# Editing a minibinder against an Erysipelotrichales phosphoesterase

The site on this phosphoesterase poses a mixed chemical problem. Its helices display aromatic and aliphatic side chains, while neighboring loops carry histidines and charged groups. A 69-residue helical binder has to cover the greasy surface while accommodating the polar one beside it.

Target sequence: MKYLIVSDPHMENTILQNIISHEQDHVDTMFCLGDTSLKASDPLLAPFRLVVRGNHDYDDHFPYTITYNQILLAHGHTYKVYYGYDMLLKAAKENHCQIVLHGHTHVPTHQIIEGIHFINPGSVMINRGSYGFGTYAILETNPFAIHFYHHTTFEEVKPEILEEGLQTLEEFKKLTSAFEAHKLTR

Starting binder: MKKRRRREIKAVRRRLAELLEKYQDNPDARAFLKFVRKEINKMERTGTFFVWDAYDLIEDAIEVIEDNE

Structures and outcomes here all come from prediction, with nothing measured in an assay. Each candidate is compared with the parent, the best design so far, and every edit is to the binder.

## K38Y

Per the model, K38Y probably does not alter affinity for the target. Neither lysine nor tyrosine makes a lasting target contact from this helix 2 position, so the ring appears to have nothing to offer. Binder N68 also stops packing against target K183. The parent stays.

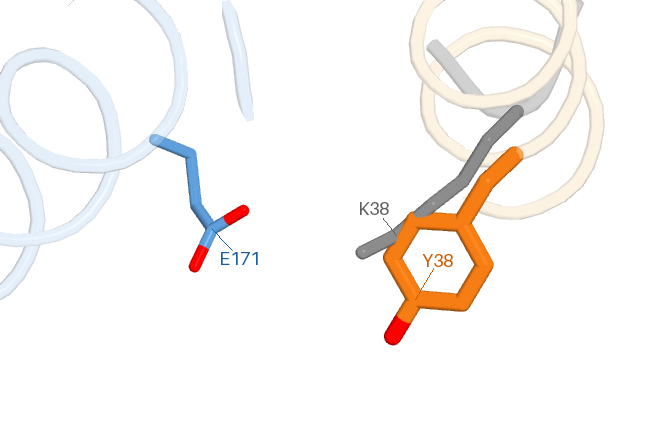
K38Y near target E171, with the old side chain gray, the new one orange and the target blue. Only one of the repeated predictions is pictured each time, with dashes for its possible hydrogen bonds; the text counts only contacts that most of the models share.

## E39N and V64I

Binding with E39N and V64I is predicted to improve. In helix 2, E39 only grazes target G129, and N39 has no steady partner. In helix 3, I64 keeps the valine's contacts with target Y83, T176 and F179 and also reaches Y82. The extra carbon plausibly fills this aromatic patch better, though the edits are not tested separately. Both carry forward.

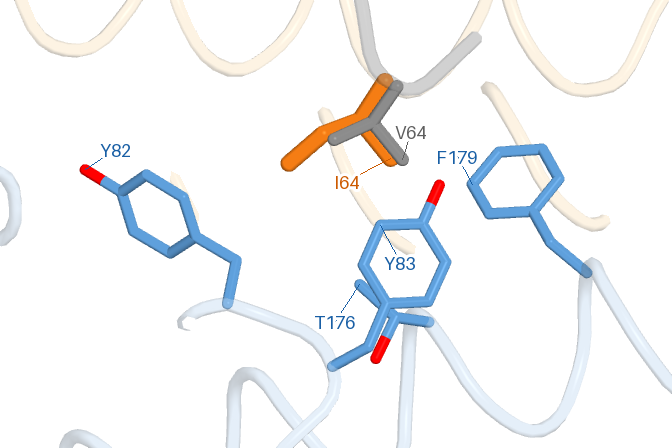
V64I with target Y82, Y83, T176 and F179.

## D53E and L57N

The D53E/L57N variant's modelled engagement with the target likely remains steady. Both sites are in helix 3. E53 preserves the aspartate's hydrogen bond to target H106 and salt bridge to R128, and now also lies against that arginine. N57 still touches R128 but lacks the leucine's contact with target F172. The preserved polar links may explain the tolerance. Neither edit is kept.

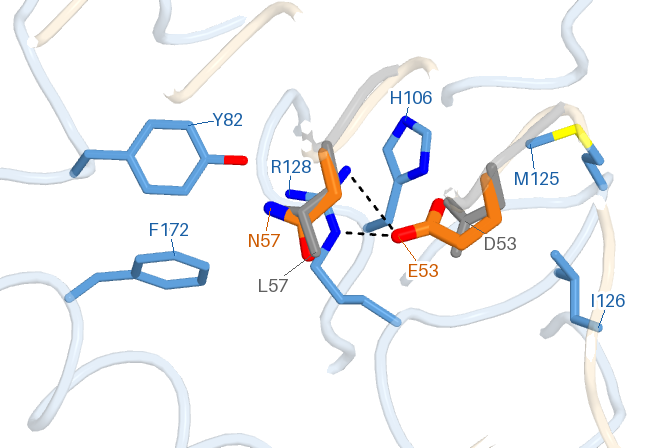
D53E and L57N with target Y82, H106, M125, I126, R128 and F172.

## K42F and I65A

Per the model, K42F with I65A probably lowers affinity sharply. The variant cannot be placed reliably, so only the old contacts offer clues. In helix 2, K42 touches target S130 and pairs with E164, a salt bridge phenylalanine cannot make. In helix 3, I65 rests against target F179, which alanine may be too short to reach. Either loss could matter, and the parent stays.

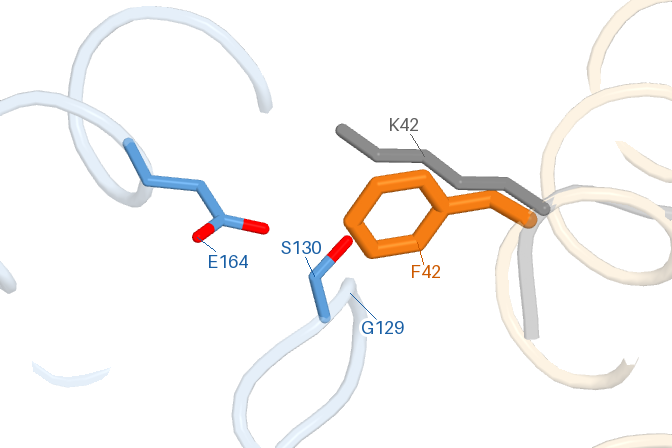
K42F laid onto the parent's pose, with target G129, S130 and E164.

## F32W, F50V and W52I

Binding with F32W, F50V and W52I is predicted to improve. In helix 2, F32 lies against target F172, L175 and F179; the broader W32 keeps these and adds Y82 and T176. Loop residue V50 retains target M125 and I126, and I52 in helix 3 retains H10 and M125. Binder L57 loses its contact with F172. Wider coverage by the indole is a plausible cause, but it is not isolated. All three edits enter the parent.

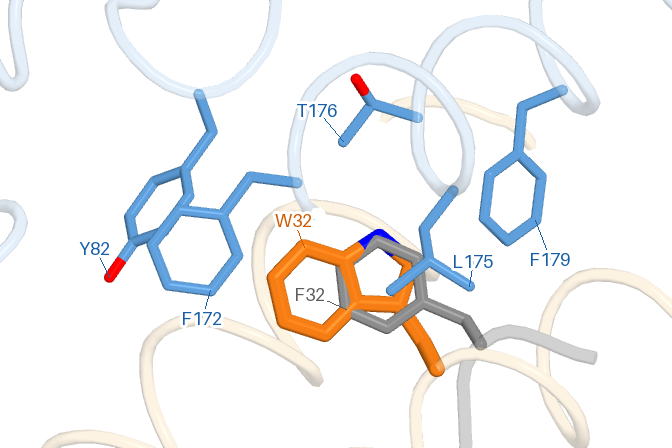
F32W with target Y82, F172, L175, T176 and F179.

## D28S and L57P

The D28S/L57P variant's modelled engagement likely fades severely, and its placement is uncertain. In the parent, D28 in helix 2 touches target A178 and F179 and hydrogen-bonds to H182, while L57 leans on target R128. Serine may fall short of the histidine, and proline, lacking a backbone NH, may distort helix 3. Both edits are dropped.

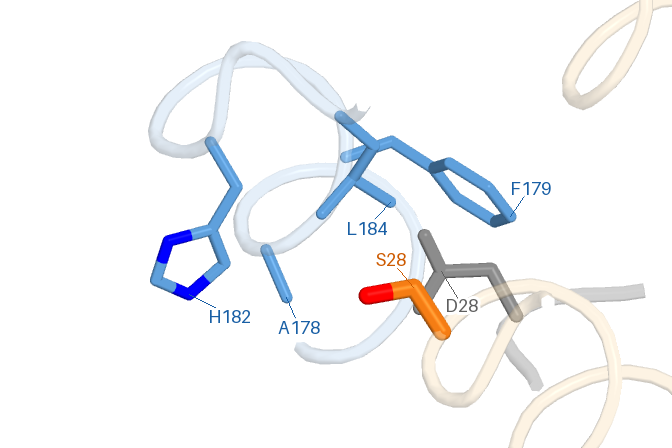
D28S with target A178, F179, H182 and L184.

## D28M, N39Q and D60W

Per the model, D28M, N39Q and D60W together probably cut affinity steeply, leaving no dependable complex. Methionine cannot reproduce D28's hydrogen bond to target H182, while N39 has only a glancing contact with G129 to lose. D60, in helix 3, hydrogen-bonds to target Y82 and forms a salt bridge with R128. Tryptophan removes that charge and adds bulk, making it a reasonable suspect. The parent stays.

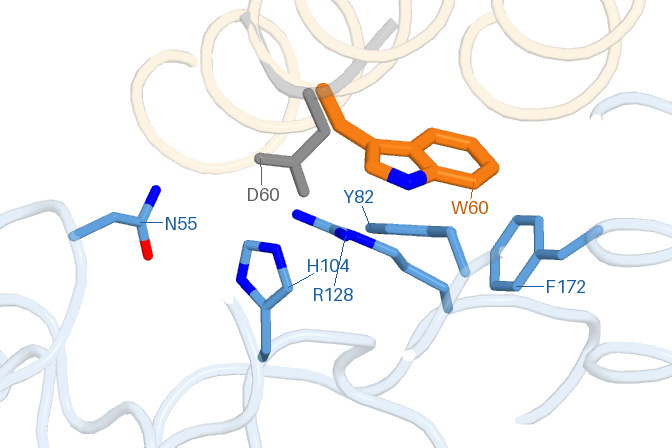
D60W laid onto the parent's pose, with target N55, Y82, H104, R128 and F172.

## K42H

Binding with K42H is predicted to hold. The lysine hydrogen-bonds to target S130, whereas the histidine simply rests against it, suggesting that this bond contributes little. The parent keeps K42.

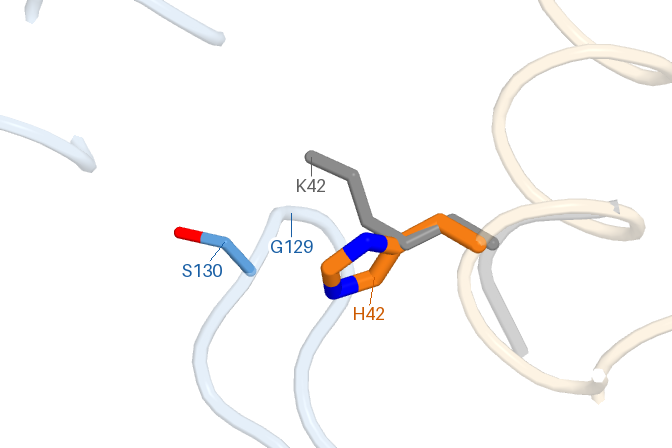
K42H with target G129 and S130.

## F35W

The F35W variant's modelled engagement likely intensifies. In helix 2, F35 lies against target E171, F172 and L175. W35 keeps F172 and L175, reaches T168 and hydrogen-bonds to E171. Indole offers both a wider face and an NH donor, which seems to suit a hydrophobic patch with an acidic rim. Nearby, binder N39 gains a hydrogen bond to the backbone of target G129, and K42 settles against S130. This edit carries forward.

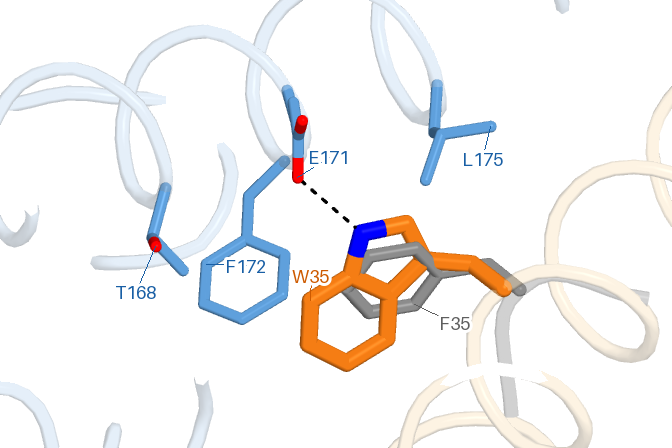
F35W with target T168, E171, F172 and L175.

## D28H, E59Y and I64R

Per the model, D28H, E59Y and I64R together probably lower affinity greatly. The binder shifts, and none of the new side chains finds a lasting partner. Gone are D28's bond to target H182, the bond from E59 in helix 3 to target H56, and I64's packing against Y82, Y83 and T176. Binder W32 also loses T176, and V50 loses M125 and I126. A charged arginine may suit the aromatic patch poorly, but the causes cannot be separated. The parent stays.

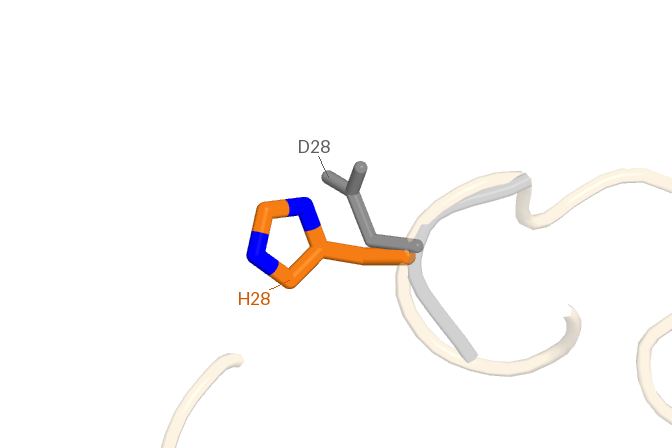
D28H with the old binder laid onto the new pose, and no target residue close enough to draw.

## D60Y

Binding with D60Y is predicted to worsen drastically, with no trustworthy placement. Tyrosine cannot replace the aspartate's salt bridge to target R128, and its ring may crowd Y82, the aspartate's hydrogen-bond partner. This lone edit shows that position 60 is sensitive, though it does not distinguish charge from size. D60 stays.

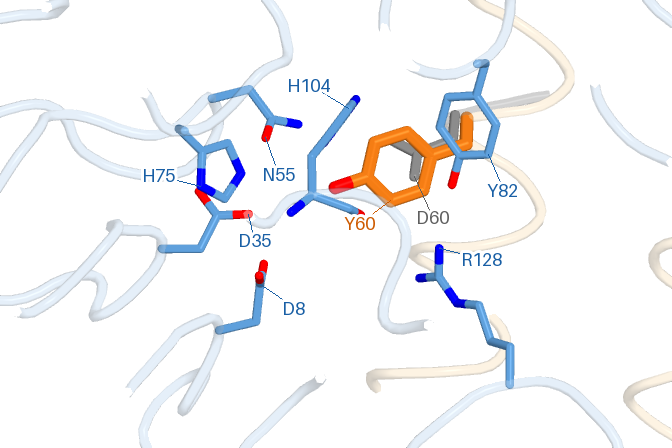
D60Y laid onto the parent's pose, with target D8, D35, N55, H75, Y82, H104 and R128.

## A31K, D53N and D60E

The A31K/D53N/D60E variant's modelled engagement likely fades a great deal. Position 31, in helix 2, only brushes target L175 before and after. Neutral N53 still touches M125 and I126 but loses the links to H106 and R128. E60 keeps its charge yet also loses the R128 salt bridge, and hydrogen-bonds to target H104 instead of Y82. Binder N39 and D56 lose their bonds to G129 and H106, respectively, while D67 gains a backbone bond to target K183. Dismantling the network around R128 is the likeliest explanation. None of the edits is kept.

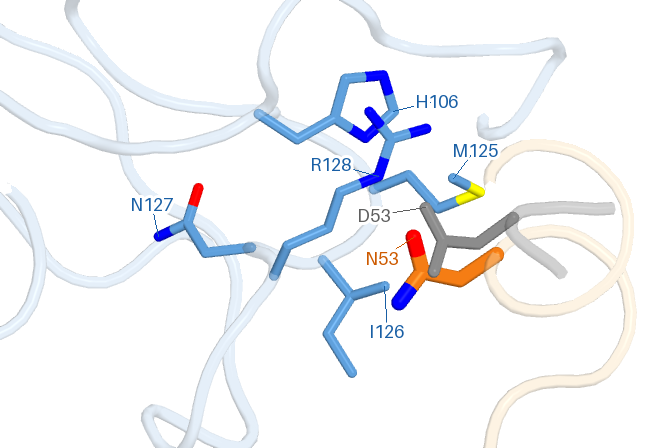
D53N with target H106, M125, I126, N127 and R128.

## D28N, K42H and D56S

Per the model, D28N, K42H and D56S together probably leave affinity unchanged. N28 trades target H182 for a hydrogen bond to the A178 backbone, and H42 again touches S130 without bonding. In helix 3, S56 gives up the H106 bond and the R128 salt bridge but hydrogen-bonds to target H56 and R128. It also removes a negative charge near target D35, which may offset those losses. The parent stays.

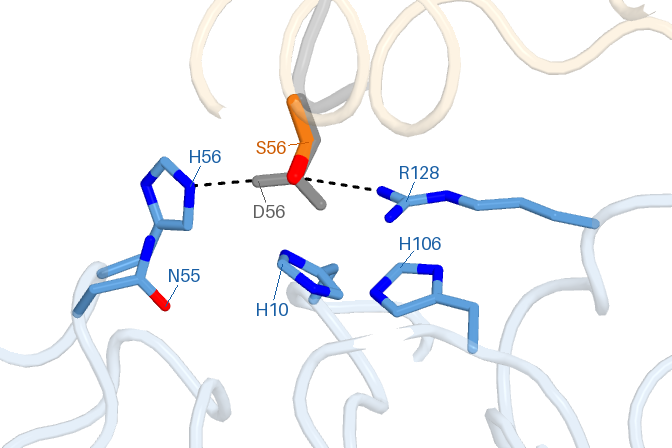
D56S with target H10, N55, H56, H106 and R128.

## L57R and E59Q

Binding with L57R and E59Q is predicted to worsen. Like leucine, R57 lies against target R128, but it brings a positive charge that probably repels it. Q59 barely reaches target H56, to which E59 hydrogen-bonds. Binder W35 also loses T168, and N39 and D53 lose their bonds to G129 and H106, respectively. Both edits are dropped.

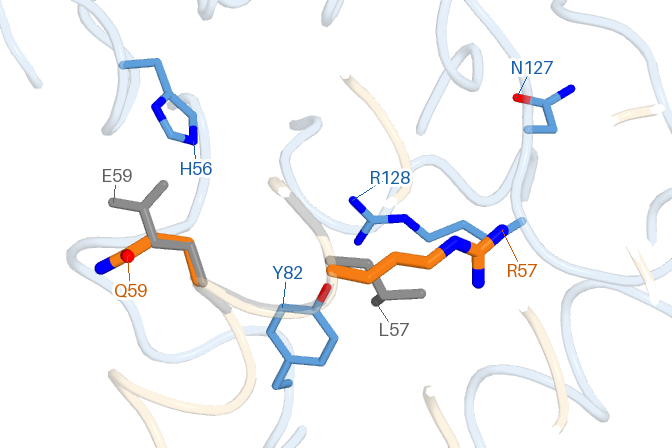
L57R and E59Q with target H56, Y82, N127 and R128.

## D28M and W32D

The D28M/W32D variant's modelled engagement likely fades dramatically, and no convincing complex emerges. M28 again forgoes the bond to target H182. D32 puts a small, charged group where tryptophan spans target Y82, F172, L175, T176 and F179. Losing that cover is a plausible cause, although D28M appears only in candidates that fare very poorly and may contribute. The parent stays.

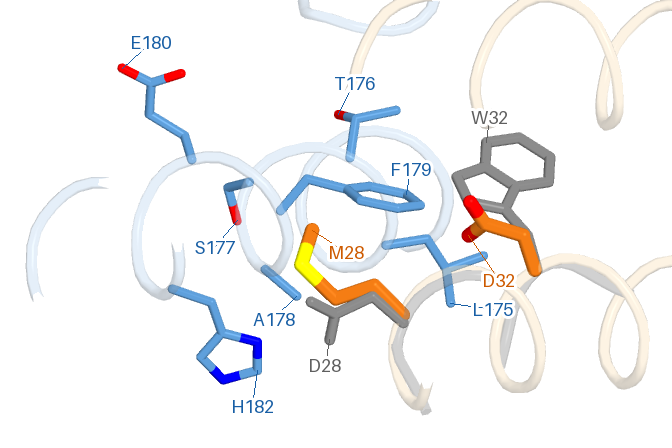
W32D and D28M laid onto the parent's pose, with target L175, T176, S177, A178, F179, E180 and H182.

## What this target wants from a binder

The best design carries F32W, F35W, E39N, F50V, W52I and V64I. It is predicted to bind far better than the start, with a confidently modelled interface.

Final binder: MKKRRRREIKAVRRRLAELLEKYQDNPDARAWLKWVRKNINKMERTGTFVVIDAYDLIEDAIEIIEDNE

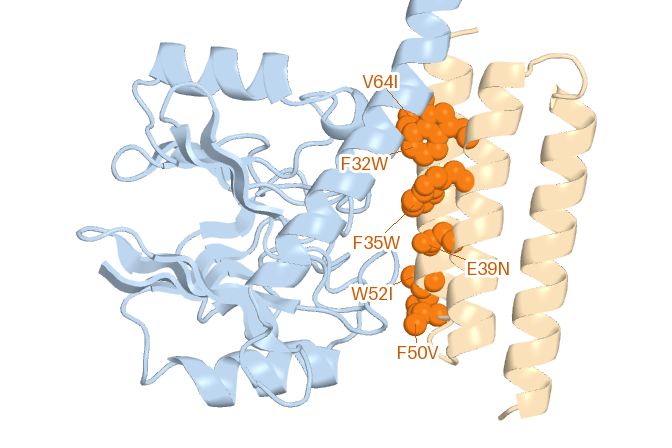
The final complex, with the target pale blue, the binder pale orange and side chains that differ from the start as orange spheres.

Against the target's helices, the predictions favor broad hydrophobic side chains: tryptophan at binder positions 32 and 35 to cover F172 and L175, and isoleucine at 64 against Y82 and Y83. Only W35, which also bonds to target E171, shows its benefit in isolation. Valine at 50 and isoleucine at 52 appear sufficient beside target M125.

Around target R128, they favor carboxylates: aspartate at binder position 60 and either aspartate or glutamate at 53. Position 28 appears to suit aspartate or asparagine as a hydrogen-bonding partner. Positions 38, 42 and 56 show some latitude, tolerating tyrosine, histidine and serine, respectively.

The predictions argue against bulky aromatics at 60. More tentatively, because these edits come in combinations, they disfavor charge at 32 or 64, arginine or proline at 57, and neutralizing position 53.